User: The target is bacterial orotate phosphoribosyltransferase.
Target sequence: MTDRERLFEILYTKSFMYREVPPFKLVSGRESFYYFDCKATTLDPEGCTLTGKLMFQAVKDLGCQACGGLTLGADPIALAASLEAFRNGAIIKPLIVRKEPKKHGTQKWIEGVLEGVKDVVVIDDVITTGGSTITAIERMRESGLNVIRAAVVVDREEGGREAIEATGVQVIALFSRADFDKRRKA
Starting minibinder: QEEEFSEELEEEFEEALEILLKRIEKQLENVKTPEERERAYERAEKWLEIILKRMLKEYERLRR

Predicted starting complex, target first:
Amino acid sequence: MTDRERLFEILYTKSFMYREVPPFKLVSGRESFYYFDCKATTLDPEGCTLTGKLMFQAVKDLGCQACGGLTLGADPIALAASLEAFRNGAIIKPLIVRKEPKKHGTQKWIEGVLEGVKDVVVIDDVITTGGSTITAIERMRESGLNVIRAAVVVDREEGGREAIEATGVQVIALFSRADFDKRRKA
Amino acid sequence: QEEEFSEELEEEFEEALEILLKRIEKQLENVKTPEERERAYERAEKWLEIILKRMLKEYERLRR
């Protein structure tokens, strides 16, 4: 079983639910047959390690010096990817994009070492509308960073990819809703 | 329906992750050999696991 296959099984088992009656009510207020709770996987030690491995493989050749996203969903993923990079003799620094500016000194959005960092990958666990990813992009750009790609664990295929790409940042998704639908129907 | 941490708990985890991030930085500055790199990786992975286990425990409590 490959790392990708194992991560998918963990996501399918712990993070994915399908229900038609009644459908799920999402945080946005919309209803959907599909529910993704990626934290059940990304906070699991095995799930986190595998996510880091796949994220590193997805971004290692893009030329980024760092990766991160809006706290807290992105943080385990960015840290795991950074640790996997170190294991492979590469350096991809982890970043944390804050929801609120720092209380003291500068009003900085970014936690992490920015020395030598120009090109970054924005990270997210699941994209629905793309809002959290777009917020992270805006704050990274405000901080002088060049966001070269978005890398997400699950694309729900509900418009979020298009919204993110409208900012000028292309999306890599490890998995899509279609992958889960195919497995569910098999 | 996704659950979110309380504001106080969220701040606690942000702070813990920031501390881990700073410790990784310090370890990188001091690494001179492949063996030192592997040991630094192992320490950082262990600290990440500890933080993740606490976060997962609190997240599962919220889901109940």

Reply: All structures and binding outcomes here come from prediction, not from measurement.

User: In the first trial, is Y41F+L48Y predicted to hold the target more firmly than the starting design, our template?

Reply: No, less firmly. In the template, binder Tyr41 lies against target Leu83 and Arg87 and hydrogen-bonds to the arginine, while binder Leu48 meets target Leu79 and Leu83. Phenylalanine cannot make that bond, and tyrosine may suit the hydrophobic patch poorly. The variant has no reliable pose, so both explanations are tentative.

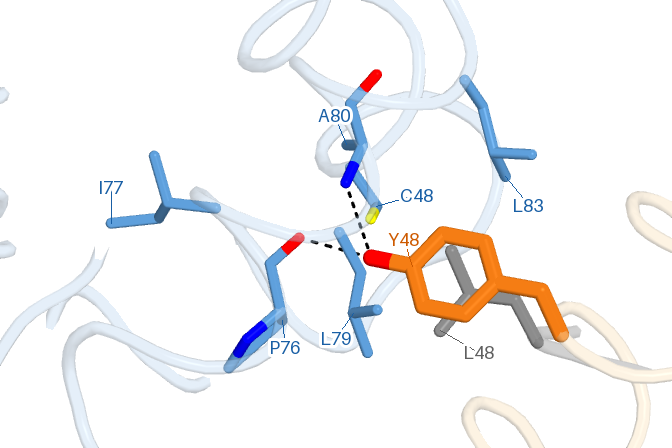
L48Y near target Leu79, Ala80 and Leu83, with the old side chain gray, the new one orange and target residues blue. Only one of the repeated predictions is pictured each time, with dashes for its possible hydrogen bonds; the text goes by what most predictions agree on, which may be fewer bonds.

User: I only have budget for improvements. Does E2Y+L48Y qualify?

Reply: It doesn't; predicted binding goes down. The template's Glu2 makes a backbone hydrogen bond to target Tyr35 but sits near the like-charged target Asp37. Removing that charge could help, yet the pose is again uncertain. Suspicion falls on the shared L48Y, though it is never tested alone.

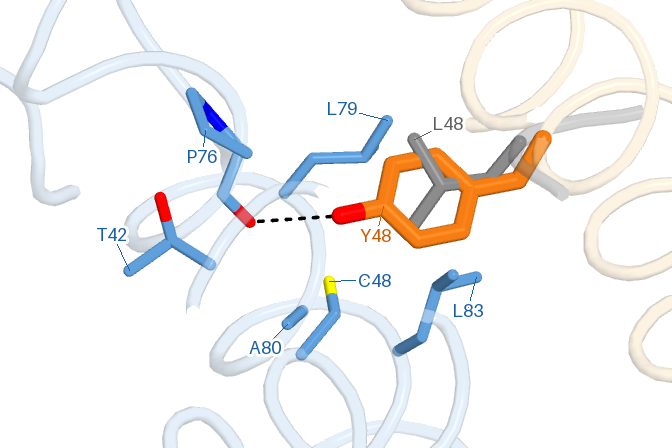
L48Y beside target Cys48, Pro76, Leu79 and Leu83.

User: Would L17F+E45L be a predicted gain or loss?

Reply: A large gain. On the binder's first helix, Leu17 touches target Asp75 and Leu79; Phe17 keeps these and also reaches Leu72 and Pro76. The ring probably fills this largely nonpolar site better. On the second helix, Leu45 only grazes the target, as Glu45 does, but removes a charge near target Leu83, so either replacement may contribute. Both go into the new template.

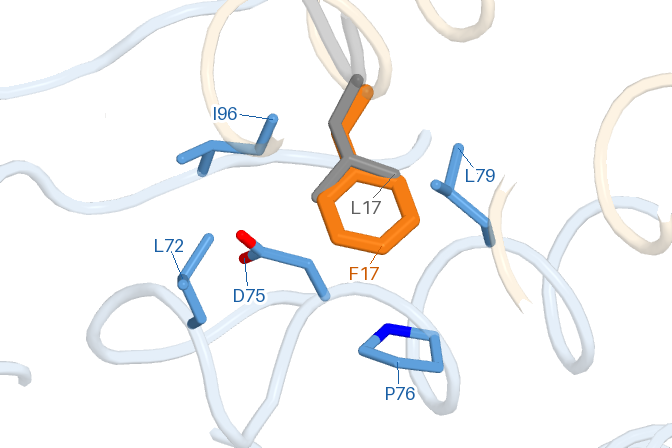
L17F among target Leu72, Asp75, Pro76 and Leu79.

User: Is F13L+M55F expected to keep, gain or lose binding?

Reply: It is likely to lose a great deal. Binder Leu13 still meets target Leu72, though with a smaller side chain. Binder Met55 rests on target Leu43, whereas Phe55 finds no stable partner, perhaps because a rigid ring cannot follow methionine's path. The salt bridge from binder Glu38 to target Arg87 also disappears.

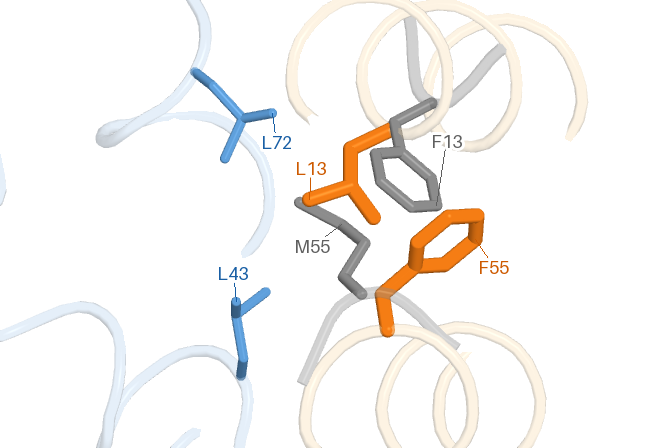
F13L and M55F with target Leu72 and Leu43.

User: Does F5S+I24Y+L28A+L45A lose predicted affinity?

Reply: Yes, and heavily. Binder Ser5 gives up the contact Phe5 makes with target Leu72. Tyr24 adds target Phe86 to Ile24's contact with Leu83, but binder Ala28 offers Phe86 less surface than leucine does, and Ala45 remains marginal. Shrinking several hydrophobic side chains plausibly outweighs the added ring.

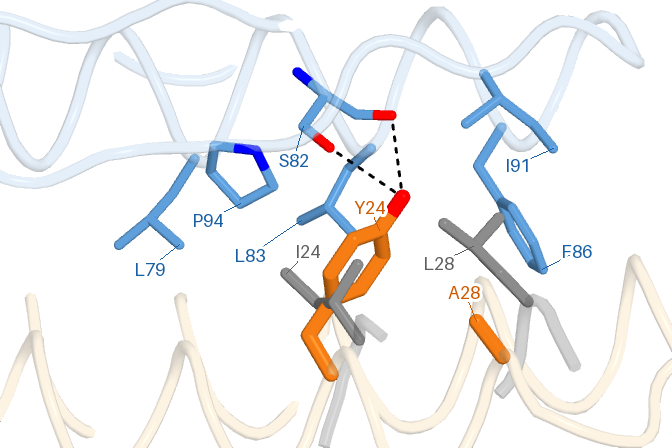
I24Y and L28A near target Leu83 and Phe86.

User: True or false: Q1M+M55V would outperform the template in predicted binding.

Reply: False, it would fall far short. At the binder's tip, Gln1 contacts target Phe36, while Met1 merely brushes Tyr35. Val55 still reaches target Leu43, but its β-branched side chain favors a helix less than methionine does. Binder Glu14 and Leu20 also lose target Leu72 and Leu79, respectively. No single cause stands out.

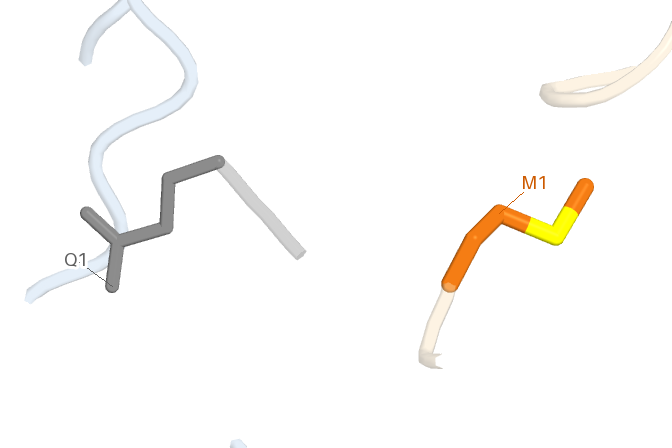
Q1M with the old binder overlaid on the new pose and no target residue near enough to draw.

User: Is the target predicted to be bound more firmly with E18F+L48N?

Reply: No, far less firmly. Binder Phe18 contacts target Ile96 and Glu111 and removes a repulsion with the latter, but sacrifices Glu18's salt bridge to target Arg98. Binder Asn48 trades Leu48's contacts with target Leu79 and Ala80 for Leu83. A polar amide on that greasy surface and the missing salt bridge could both be costly.

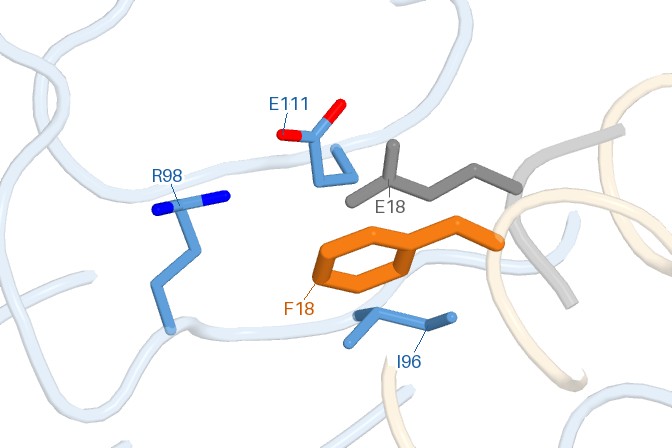
E18F beside target Ile96, Arg98 and Glu111.

User: Does I24M+Y59W earn a place in my budget?

Reply: It doesn't; predicted binding is about flat. Binder Met24 keeps target Leu83 and adds Leu79, which binder Leu20 loses. Trp59, like Tyr59, hydrogen-bonds to target Asp37 and lies along Lys39 and Leu43. Either aromatic hydrogen-bond donor seems to serve there. The template is unchanged.

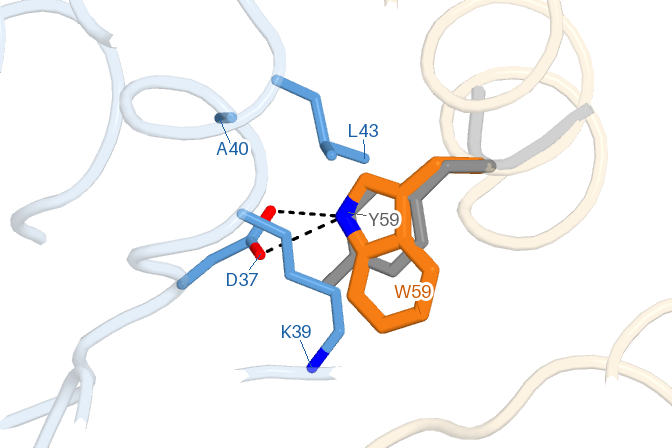
Y59W with target Asp37, Lys39 and Leu43.

User: Would R37F+R63K be a gain or a loss in the predictions?

Reply: A large loss. Binder Arg37 spans target Phe86, Arg87 and Gly89; Phe37 no longer reaches Gly89, and binder Val31 and Ala40 come away from Phe86. Binder Lys63 preserves Arg63's salt bridge to target Asp37. That makes position 37 the likelier culprit, although the replacements are not separated.

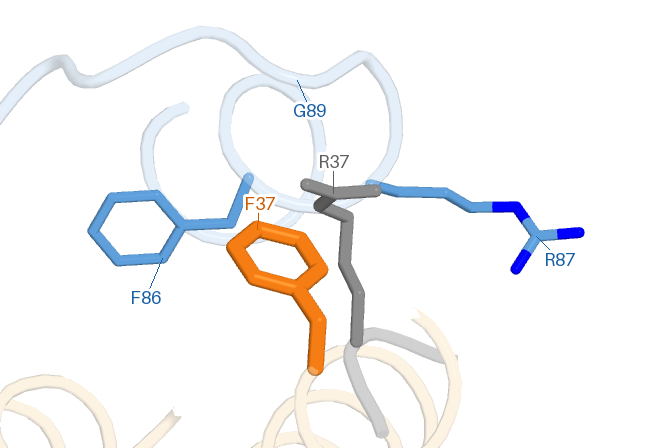
R37F near target Phe86, Arg87 and Gly89.

User: Should I expect E25R+E38Q+L48E+L56W to keep, gain or lose binding?

Reply: Expect it to lose binding. Binder Arg25 keeps target Val113 but leaves Lys93, a like charge, and Gln38 forfeits the salt bridge to target Arg87. Glu48 only skims the nonpolar patch that Leu48 occupies. Trp56 extends from target Leu43 to Lys39 and Ala40, and the binder's N-terminus gains hydrogen bonds, but these apparently cannot compensate.

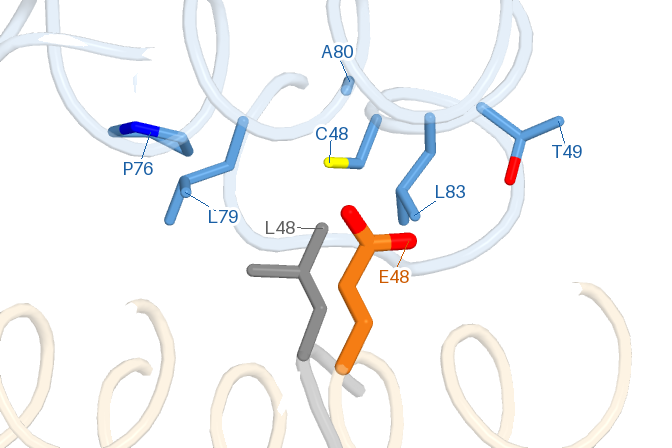
L48E near target Cys48, Thr49, Leu79, Ala80 and Leu83.

User: Does L21F+R37W+K53M+R63N give up predicted affinity?

Reply: Yes, a lot of it. The template's Leu21 nestles against target Pro94, Leu95, Ile96 and Gly112, where a ring may not fit. The other replacements alter the binder's contacts with target Phe86 and Pro45 and remove the charge that pairs with target Asp37. With no trustworthy pose, the blame cannot be assigned.

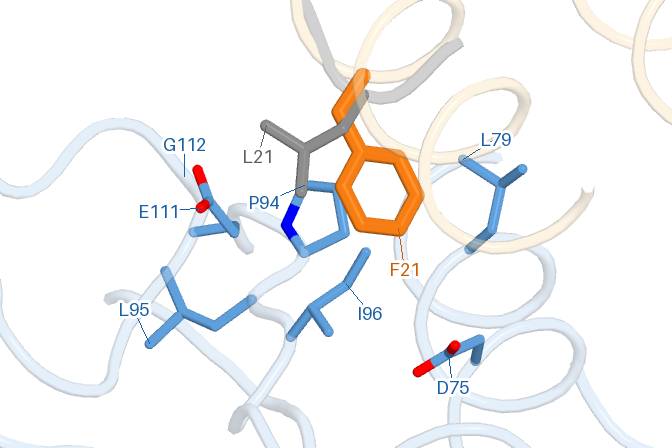
L21F among target Pro94, Leu95, Ile96 and Gly112.

User: True or false: E11K+E25M+A44S+I50E is predicted to beat the template.

Reply: True, it would outperform it. Binder Met25 touches target Lys93 and Val113, as Glu25 does, and its nonpolar chain may suit the valine better. Ser44 keeps Ala44's contact with target Leu83. Binder positions 11 and 50 make no lasting contact before or after, so the contacts do not really explain the gain. All four replacements enter the template.

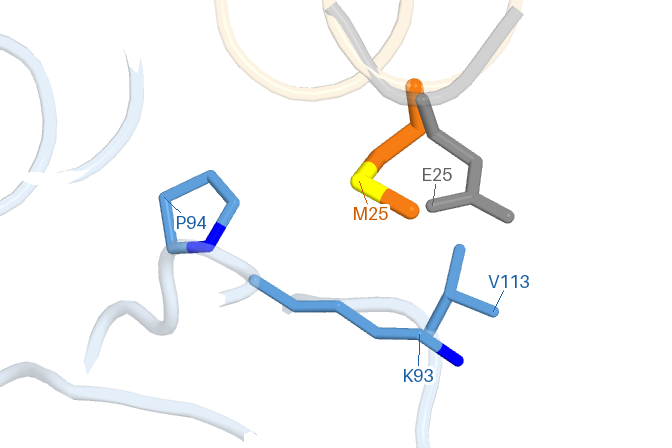
E25M beside target Lys93, Pro94 and Val113.

User: Does Q1E+R37F+L45H+M55L give a firmer predicted hold than this new template?

Reply: No, a weaker one. Binder Glu1 moves from target Tyr35 to Thr128 and Thr129, hydrogen-bonding to the latter, and His45 bonds to target Thr49. However, binder Phe37 retains only target Phe86, Leu55 hardly reaches target Leu43, and binder Phe17 loses target Leu72. The added polar bonds seem not to repay the lost packing.

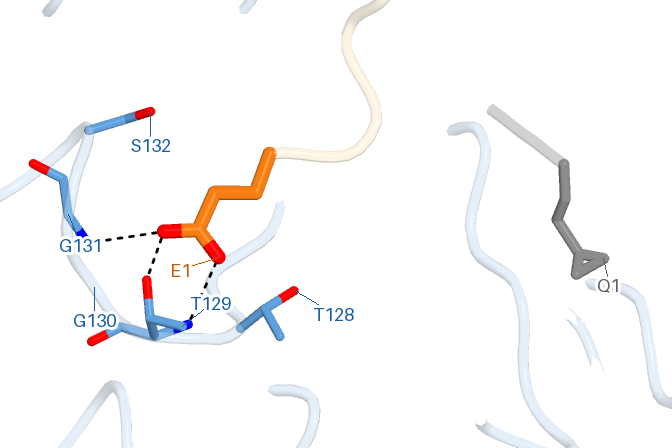
Q1E near target Thr128, Thr129 and Gly131, with the old binder overlaid on the new pose.

User: Is E10Y+L21I+M25Q+K53H worth paying for as an improvement?

Reply: It isn't; predicted binding drops. Binder Tyr10 exchanges Glu10's salt bridge with target Lys99 for packing and a hydrogen bond to the backbone of target Thr71. Ile21 loses target Leu95 and Gly112, Gln25 loses Lys93, and His53 leaves Pro45. Since Phe21 also appears in a weaker variant, leucine's shape may matter at that position.

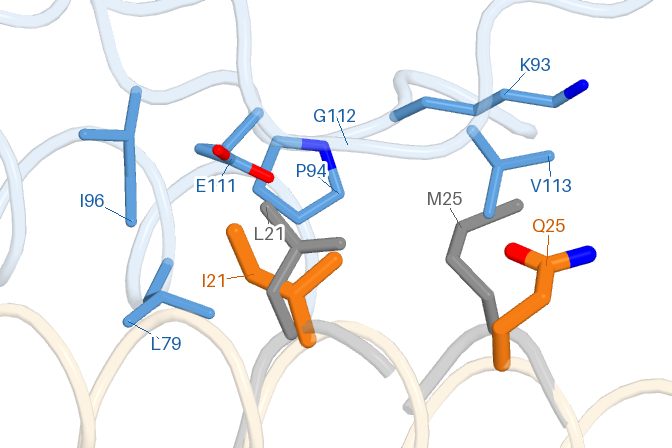
L21I and M25Q near target Lys93, Pro94, Ile96 and Val113.

User: Is F17M+V31W+Y41Q+S44W a computed gain or loss?

Reply: A large loss. It removes the binder's rings at 17 and 41, which cover target Leu72 and Pro76 and target Leu83 and Arg87, respectively. It also puts tryptophans where the small Val31 and Ser44 meet target Phe86 and Leu83. Gaps and crowding are both plausible, but the pose is too uncertain to tell.

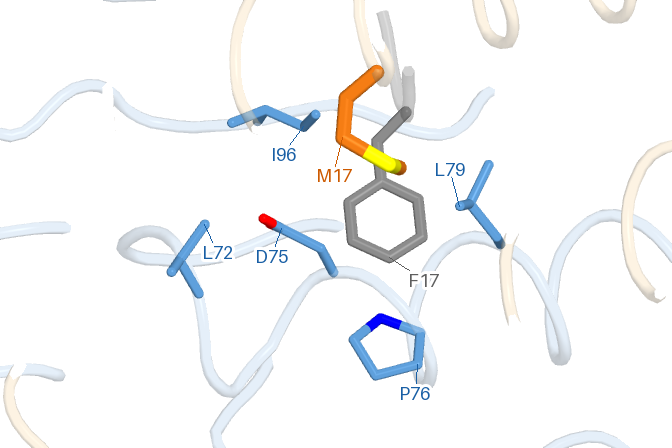
F17M among target Leu72, Asp75, Pro76 and Leu79.

User: Is E14P+F17Y+R37K+L56M likely to keep, gain or lose binding?

Reply: It is predicted to lose much of it. Binder Pro14 drops Glu14's contact with target Thr71 and probably distorts the first helix, as binder Phe5 and Phe13 both leave target Leu72. Tyr17 keeps Phe17's partners, though its hydroxyl may be unwelcome. Lys37 loses target Arg87 and Gly89, while Met56 adds target Ala40 and Asp44 to Leu43.

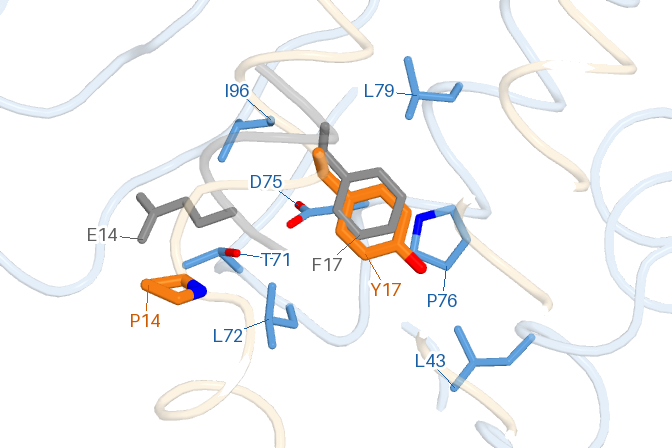
F17Y and E14P near target Thr71, Leu72, Pro76 and Leu79.

User: Does the Y41F+L48F variant lose affinity in the predictions?

Reply: Yes, it does. Binder Phe48 adds target Cys48, Pro76 and Leu83 to Leu48's partners, and Phe41 adds target Phe86. Yet binder Arg37 and Glu38 both lose target Arg87, and binder Ser44 leaves Leu83. The larger ring at 48 may displace the second helix, so touching more residues need not mean fitting better.

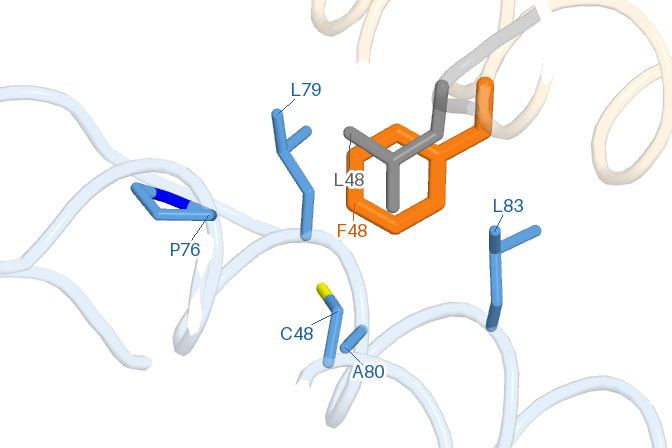
L48F among target Cys48, Pro76, Leu79, Ala80 and Leu83.

User: Which design is best overall?

Reply: The template carrying L17F+E45L and E11K+E25M+A44S+I50E. It is predicted to bind far better than the starting design, with a confidently modelled interface.
Its sequence: QEEEFSEELEKEFEEAFEILLKRIMKQLENVKTPEERERAYERSLKWLEEILKRMLKEYERLRR

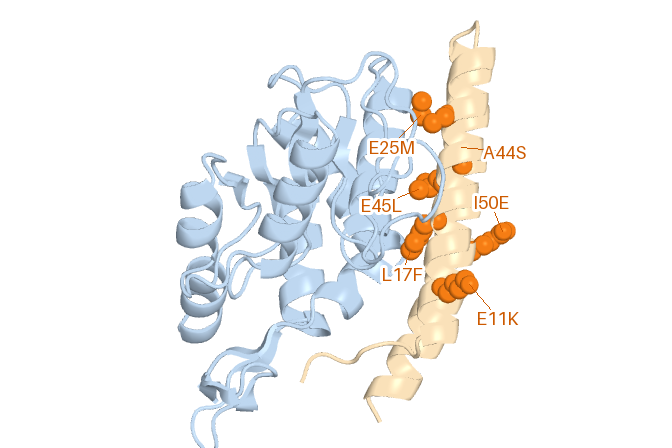
The whole final complex, with the target pale blue, the binder pale orange and side chains that differ from the start as orange spheres.

User: What does this target want from a binder?

Reply: The predictions favor two helices laying well-fitted hydrophobic side chains along the target's nonpolar surface. On the binder's first helix and the loop before it, they favor Phe17 against target Leu72, Pro76 and Leu79, Phe5 and Phe13 on target Leu72, and Leu21 against target Pro94 to Ile96. On the second, they favor Leu48 on target Leu79 and Ala80, Tyr41 on target Leu83 and Arg87, and Leu52, Met55 and Leu56 around target Leu43. Binder Arg37 suits the stretch from target Phe86 to Gly89, and position 59 accepts an aromatic donor for target Asp37.

The favored designs also keep salt bridges from binder Glu10, Glu18, Glu38 and Arg63 to target Lys99, Arg98, Arg87 and Asp37, respectively.

The predictions argue against aromatic or polar residues at binder position 48, replacing Leu21, Arg37 or Met55, shrinking the hydrophobic anchors, and putting proline in the first helix. Every trial combines replacements, so these preferences are inferences about individual positions.